# Mutating a minibinder against an Spx/MgsR family regulator

The site on this target, an Spx/MgsR family RNA polymerase-binding regulatory protein from an Omnitrophica bacterium, mixes flexible, positively charged side chains with polar loops. A binder must accommodate those charges and replace the hydrogen bonds to water that it displaces. All structures and binding outcomes below were predicted, and none was measured.

Target sequence: MIQFYSYKNCSTCQKTRKALLKNGADFEEICIIDNPPDKALLERILKSGTYTLKQLFNRSGQLYREMNMKEKVDKLPQAELLNILTSHGKLVKRPIVVKGDKYLVGYDERMINQLCV

Starting binder, 67 residues: SKEKPEEFFRFWDERYPLYEESGNEGALEDFVEDVRRFLRENGIILTQEFKDFNEFADAFEEIANSV

Predicted complex (target, then binder):
């Protein structure tokens, strides 16, 4: 079962949903604002080696700047940064797609096609 | 008083949510073009390609803080 963390009006989320449907994927759609990835999932994504901790942040939104996260990401320990992400779904990079030990952070159609195989 | 970095962030904050929340699949690309036009109007040329929108956002923030 694929888990699809999304926010309904997000442009990259709409593209990802379309790509999942095109592949005939069965997936559970999870509102990333209400139910962000938990700490264990974020740690698994980091251990996969594909994404840095900074890449897990939604850096384009106003909340990221208002919380001065640019400085915090460079200075705070990983455990505290993960607590911030699990507490503020708006700060989490979206979408996130999970299938077993395979992870996609952000929209990438080629990676979605590969994940669905 | 008027601050240049604040003007750049205000441009971003007023427009980005309208594009991102529109539901239009091409919305972020359209926003990137609006940002590039805004920068050109302010004498700044940003032609670098970005694989991810977060990288574009980082580049804009660096520019805004350096004006």
């Amino acid at each position: 079962m694929i888990q699809f963390y999304s926010y309904k009006n997000c442009s990259t989320c709409q593209k990802t949903r379309k790509a999942l449907l095109k592949n005939g994927a069965d997936f559970e759609e999870i509102c990333i604002i209400d139910n962000p990835p938990d700490k264990a999932l974020l740690e698994r994504i980091l251990k996969s080696g594909t994404y840095t901790l900074k890449q897990l942040f939604n850096r384009s939104g106003q909340l990221y700047r208002e919380m001065n996260m640019k400085e915090k990401v460079d200075k705070l320990p990983q455990a505290e940064l993960l607590n911030i992400l699990t507490s503020h779904g708006k700060l989490v990079k979206r979408p996130i797609v999970v299938k077993g030990d395979k992870y996609l952070v952000g929209y990438d159609e080629r990676m979605i096609n590969q994940l669905c195989v | 008083s008027k601050e240049k970095p604040e003007e750049f962030f205000r441009f971003w904050d007023e427009r980005y949510p309208l594009y991102e929340e529109s539901g239009n699949e091409g919305a972020l690309e359209d926003f990137v073009e609006d940002v590039r036009r805004f920068l050109r109007e302010n004498g700044i040329i940003l032609t670098q390609e970005f694989k991810d929108f977060n990288e574009f956002a980082d580049a804009f923030e660096e520019i805004a803080n350096s004006v």

Each trial mutated the baseline, the best binder up to that point. Mutated residues belong to the binder, and their contact partners to the target.

## 1. Y16->V + S22->V

Y16, in helix 1, packed against and hydrogen-bonded to target S60, while loop residue S22 grazed N9. The variant ranked worse and had no reliable pose. Valine lacks tyrosine's reach and hydroxyl, which may have left S60 less well supported.

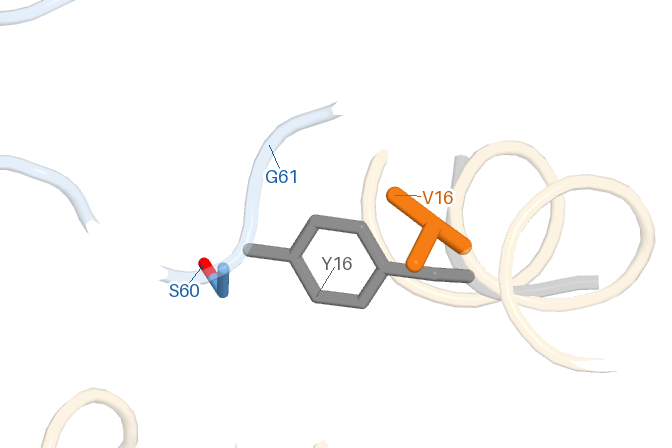
Y16->V overlaid on the baseline pose near target S60 and G61, with the old side chain gray, the new orange and target residues blue. Dashes in these pictures mark polar contacts in a single prediction; some don't hold up in repeat predictions, and the text doesn't count them.

## 2. D13->F + E25->D + E62->D

D13, in helix 1, lay against target Q62 and formed a salt bridge with R65. Loop residue E25 contacted S11, K15 and K18, and E62 brushed K70. Computed binding went down, leaving the pose uncertain. Phenylalanine cannot form a salt bridge, and aspartate might fall short of K18.

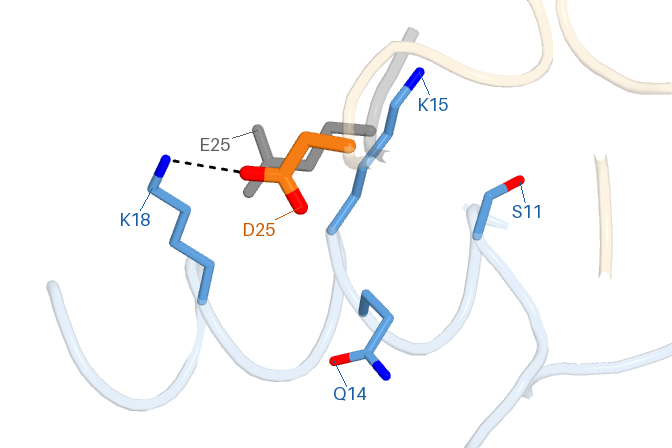
E25->D beside target S11, Q14, K15 and K18.

## 3. E29->W + D58->W

E29 in helix 2 and D58 in helix 3 formed salt bridges with target K15 and R59, respectively. Computed binding fell sharply, and no dependable pose emerged. Bulky neutral rings were probably poor substitutes for these acids.

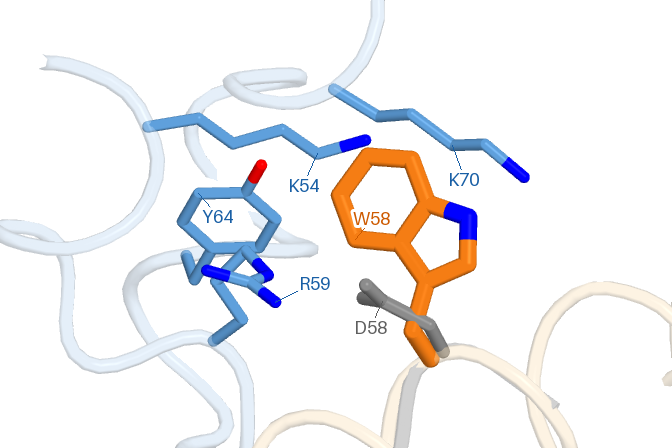
D58->W overlaid on the baseline pose near target K54, R59, Y64 and K70.

## 4. F9->W + E29->W + D58->Q

F9, in helix 1, rested against target R65, while E29 and D58 paired with K15 and R59. This combination ranked far worse, with its placement unresolved. Glutamine is much smaller than tryptophan, so lost charge offered a likelier common explanation for trials 3 and 4 than bulk at position 58.

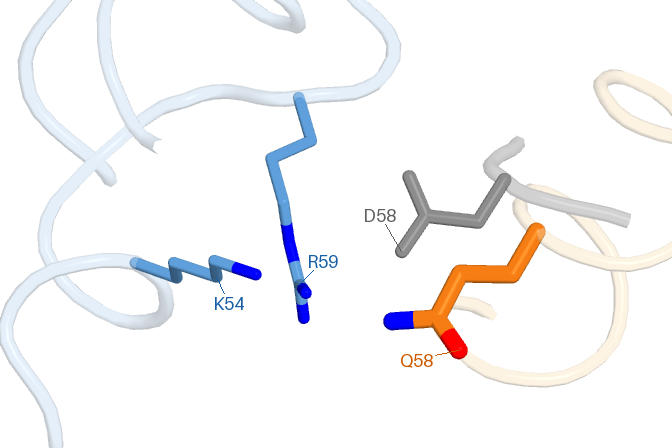
D58->Q beside target K54 and R59.

## 5. E21->K + E61->D

E21 in helix 1 and E61 in helix 3 made only glancing contact with target N9 and K70, respectively. The pair ranked worse and could not be placed confidently. Such light contacts explained little, although an added lysine might be repelled by this basic surface.

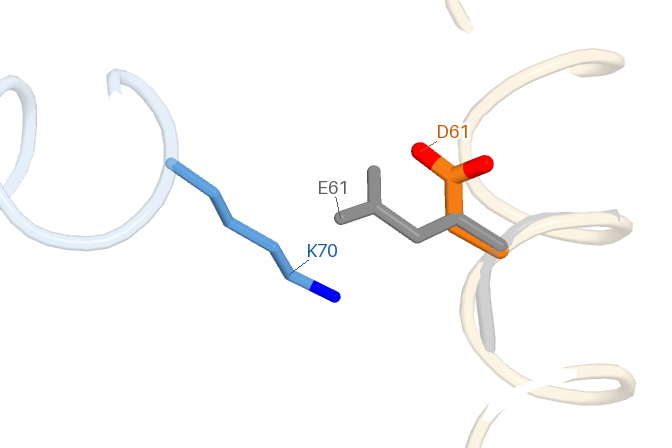
E61->D overlaid on the baseline pose near target K70.

## 6. D52->Q + E61->D

Loop residue D52 formed a salt bridge with target K93, and E61 skimmed K70. Computed binding went down, without a clear pose. Neutralizing D52 was a plausible cause, but E61->D, shared with trial 5, could also have contributed.

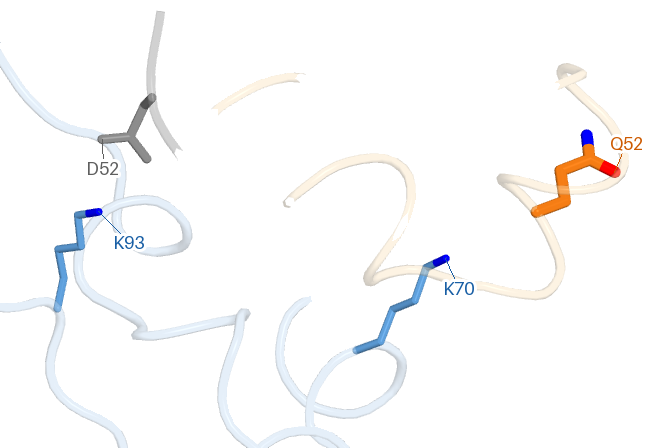
D52->Q overlaid on the baseline pose near target K70 and K93.

## 7. E25->Q + E29->Y

E25 paired with target K18 and hydrogen-bonded through its backbone to S11 and K15, while E29 paired with K15. The result ranked worse, with no trustworthy arrangement. Both replacements were neutral, presumably weakening attraction to the lysines on this target helix.

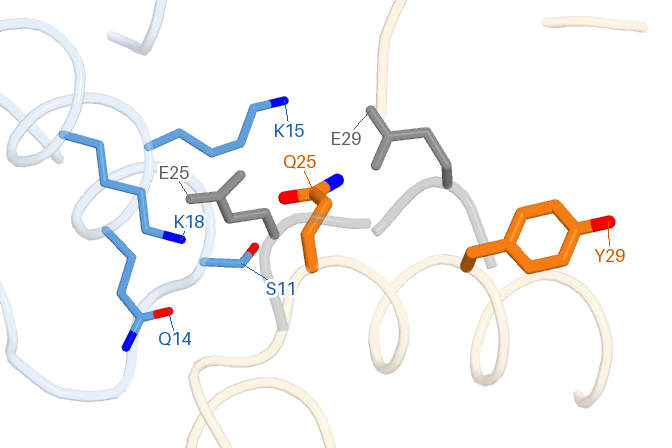
E25->Q + E29->Y beside target S11, Q14, K15 and K18.

## 8. R10->K + N54->Q

R10, in helix 1, had no persistent target contact. N54, in helix 3, hydrogen-bonded to the backbone of target F57 and R59 and lay against R59 and K93. Computed binding went up, and both mutations entered the baseline.

K10 also lacked persistent contact. Q54 gave up F57 but hydrogen-bonded to N58, S60 and the backbone of R59 and S60. Elsewhere, binder Y16 gained packing on G61 and E61 a salt bridge with K70, while the W12–S60 packing, E25–S11 hydrogen bond and D52–K93 bridge disappeared. The longer amide may have suited the loop, though neither mutation was tested alone.

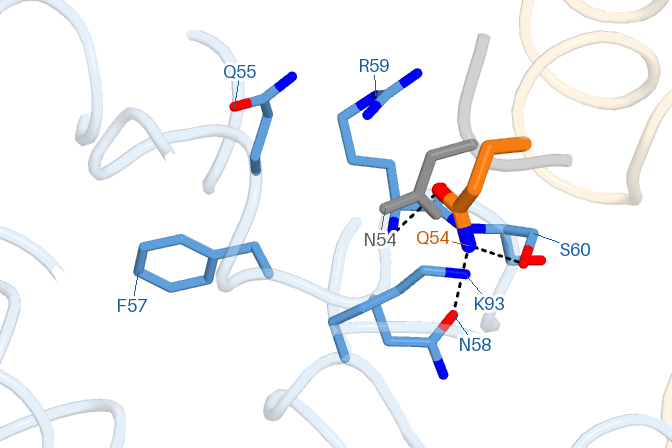
N54->Q beside target Q55, F57, N58, R59, S60 and K93.

## 9. F9->V + D13->R + E21->D

F9 and D13 both engaged target R65, and E21 lightly touched Y7, N9, C10 and R94. The variant ranked far worse, and its pose was indeterminate. Arginine at position 13 would probably repel R65, while valine would offer it less packing surface.

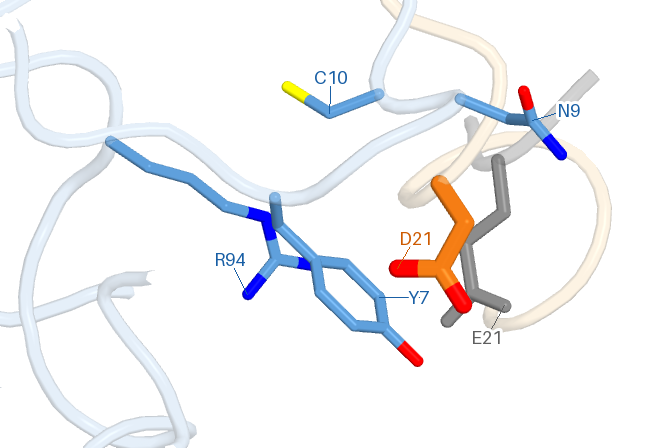
E21->D overlaid on the baseline pose near target Y7, N9, C10 and R94.

## 10. E20->I + E21->R

E20, in helix 1, formed a salt bridge with target R94, packed against C10 and shared a backbone hydrogen bond with S11. E21 grazed the same region. Computed binding dropped steeply, with no credible pose. Exchanging two acids for a hydrophobic and a basic residue likely disfavored approach to R94.

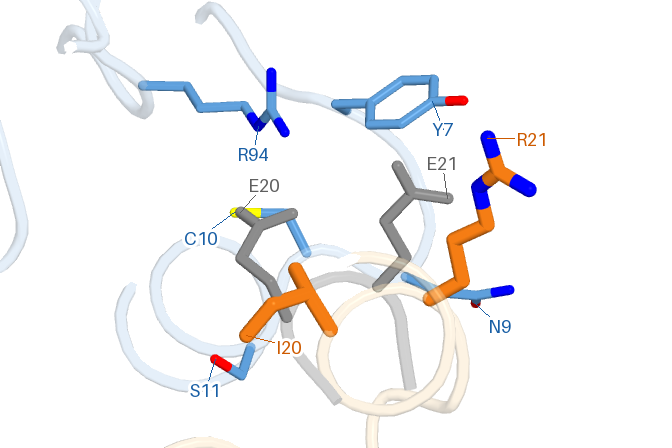
E20->I + E21->R overlaid on the baseline pose near target Y7, N9, C10, S11 and R94.

## 11. E20->D + E61->L

E20 and E61 formed salt bridges with target R94 and K70, respectively. These substitutions ranked worse and left the contacts undetermined. Aspartate kept the charge but may have lacked the reach, and leucine could not pair with lysine.

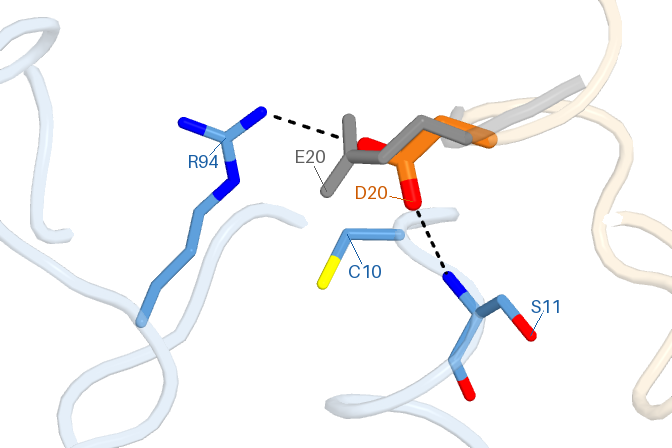
E20->D beside target C10, S11 and R94.

## 12. W12->L + E61->A

W12, in helix 1, hydrogen-bonded to the backbone of target S60, and E61 paired with K70. A large fall in computed binding followed, with no settled pose. Leucine lacks tryptophan's ring NH and alanine lacks charge, so either loss could have mattered.

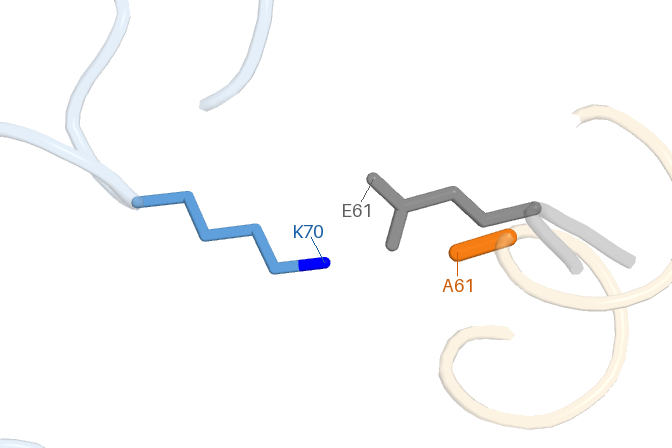
E61->A overlaid on the baseline pose near target K70.

## 13. D13->E + A27->L + D58->E

D13 contacted target Q62 and R65, D58 paired with R59, and A27 in helix 2 brushed S11. The design ranked far worse and could not be positioned reliably. Charge was unchanged, suggesting that the longer acids or bulkier leucine fitted poorly.

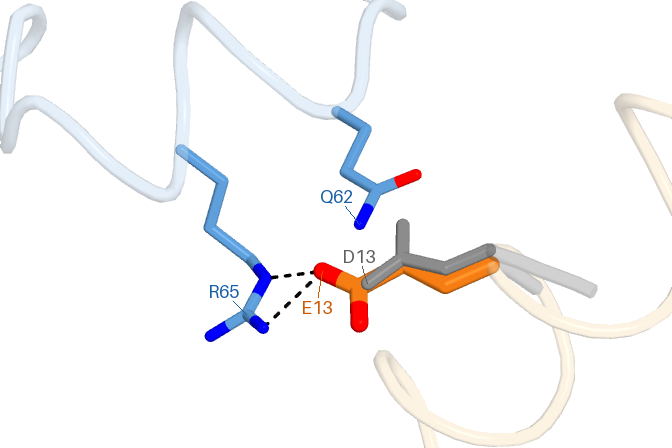
D13->E beside target Q62 and R65.

## 14. G26->N + D30->Y + Q54->N

Loop residue G26 and helix 2 residue D30 had no lasting target contacts, while Q54 hydrogen-bonded to target N58, R59 and S60. Computed binding went up substantially, and all three mutations were carried forward.

N26 and Y30 made no lasting contacts either. The restored N54 regained the F57 backbone and hydrogen-bonded to R59 and S60. Binder D52 recovered its bridge with K93, and E25 lost its backbone bond to K15. These contacts did not fully explain the gain, since the starting binder also had N54. N26 or Y30 may have acted indirectly, by shaping the binder's loop and helix 2.

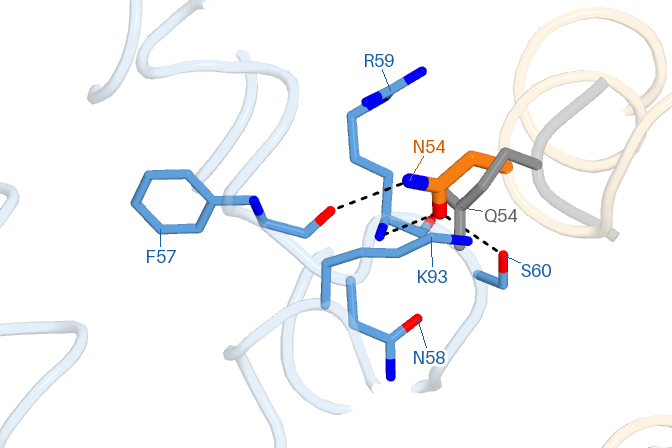
Q54->N beside target F57, N58, R59, S60 and K93.

## 15. E20->I + G23->S

E20 engaged target S11 and R94, and loop residue G23 shared a backbone hydrogen bond with N9. The mutant ranked far worse, its pose in doubt. As in trial 10, isoleucine could not pair with R94, and serine may have restricted a turn that glycine allowed.

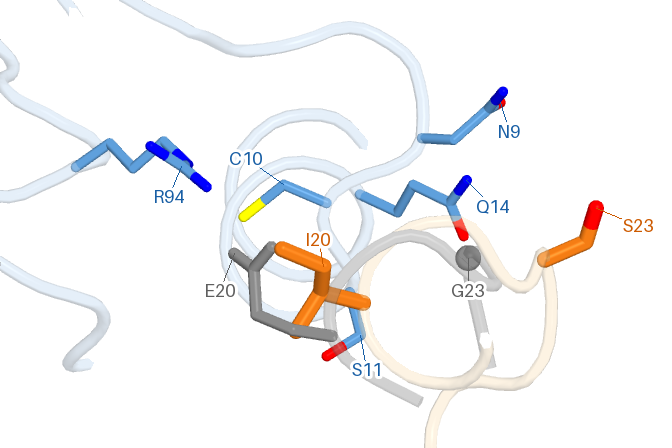
E20->I + G23->S beside target N9, C10, S11, Q14 and R94.

## 16. F9->M + Y19->L + S22->K

F9 lay against target R65, the backbone of Y19 in helix 1 hydrogen-bonded to S11, and S22 skimmed N9 and S11. Computed binding went down markedly, with no convincing pose. Losing aromatic packing or adding positive charge might have been responsible.

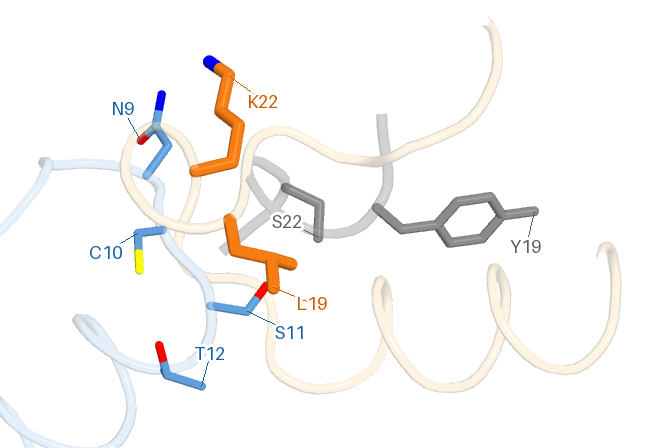
Y19->L + S22->K overlaid on the baseline pose near target N9, C10, S11 and T12.

## 17. D13->E + Y19->W + A27->Q

D13 paired with target R65, while Y19 and A27 bordered S11. This set ranked far worse and gave no secure placement. Like trial 13, it lengthened residue 13 and enlarged residue 27, suggesting limited room at one or both, although W19 could also have interfered.

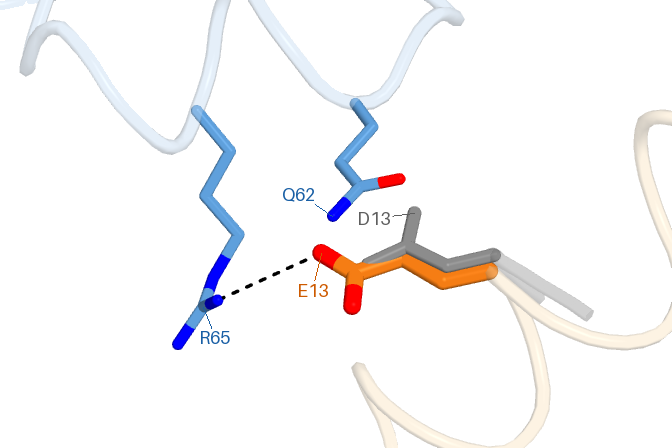
D13->E beside target Q62 and R65.

## What the target favors

The best design came from trial 14. It ranked far better than the start, had a confidently predicted interface and carried R10->K + G26->N + D30->Y.

Final sequence: SKEKPEEFFKFWDERYPLYEESGNENALEYFVEDVRRFLRENGIILTQEFKDFNEFADAFEEIANSV

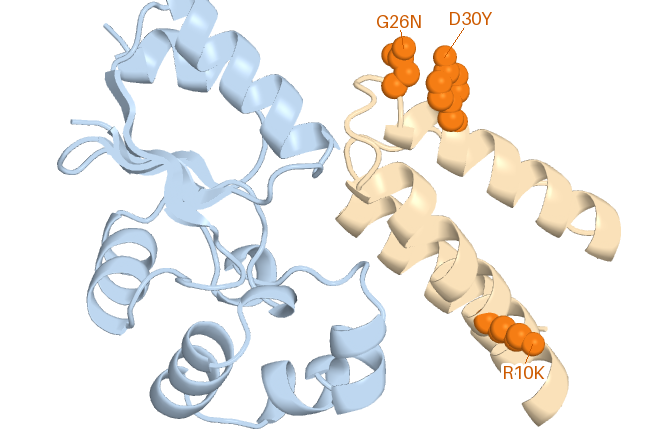
The final complex, with the target pale blue, the binder pale orange and side chains differing from the start as orange spheres.

Because mutations always came in groups, preferences at individual positions remained inferences. The predictions favored acids facing the target's basic residues: binder D13 with R65, E20 with R94, E25 with K18, D52 with K93, D58 with R59 and E61 with K70.

Around the target's S60 loop, they favored an amide at binder position 54, asparagine in the best design, with W12 donating a hydrogen bond and Y16 and A57 packing. Binder F9 supplied an aromatic surface for target R65. Target N9 and S11 were held by backbone hydrogen bonds from binder Y19, E20, G23 and N24, apparently helped by small residues at 23 and 27.

The predictions argued against neutralizing, reversing or resizing the interface acids, replacing the contacting aromatics, and adding positive charge at binder positions 21 and 22.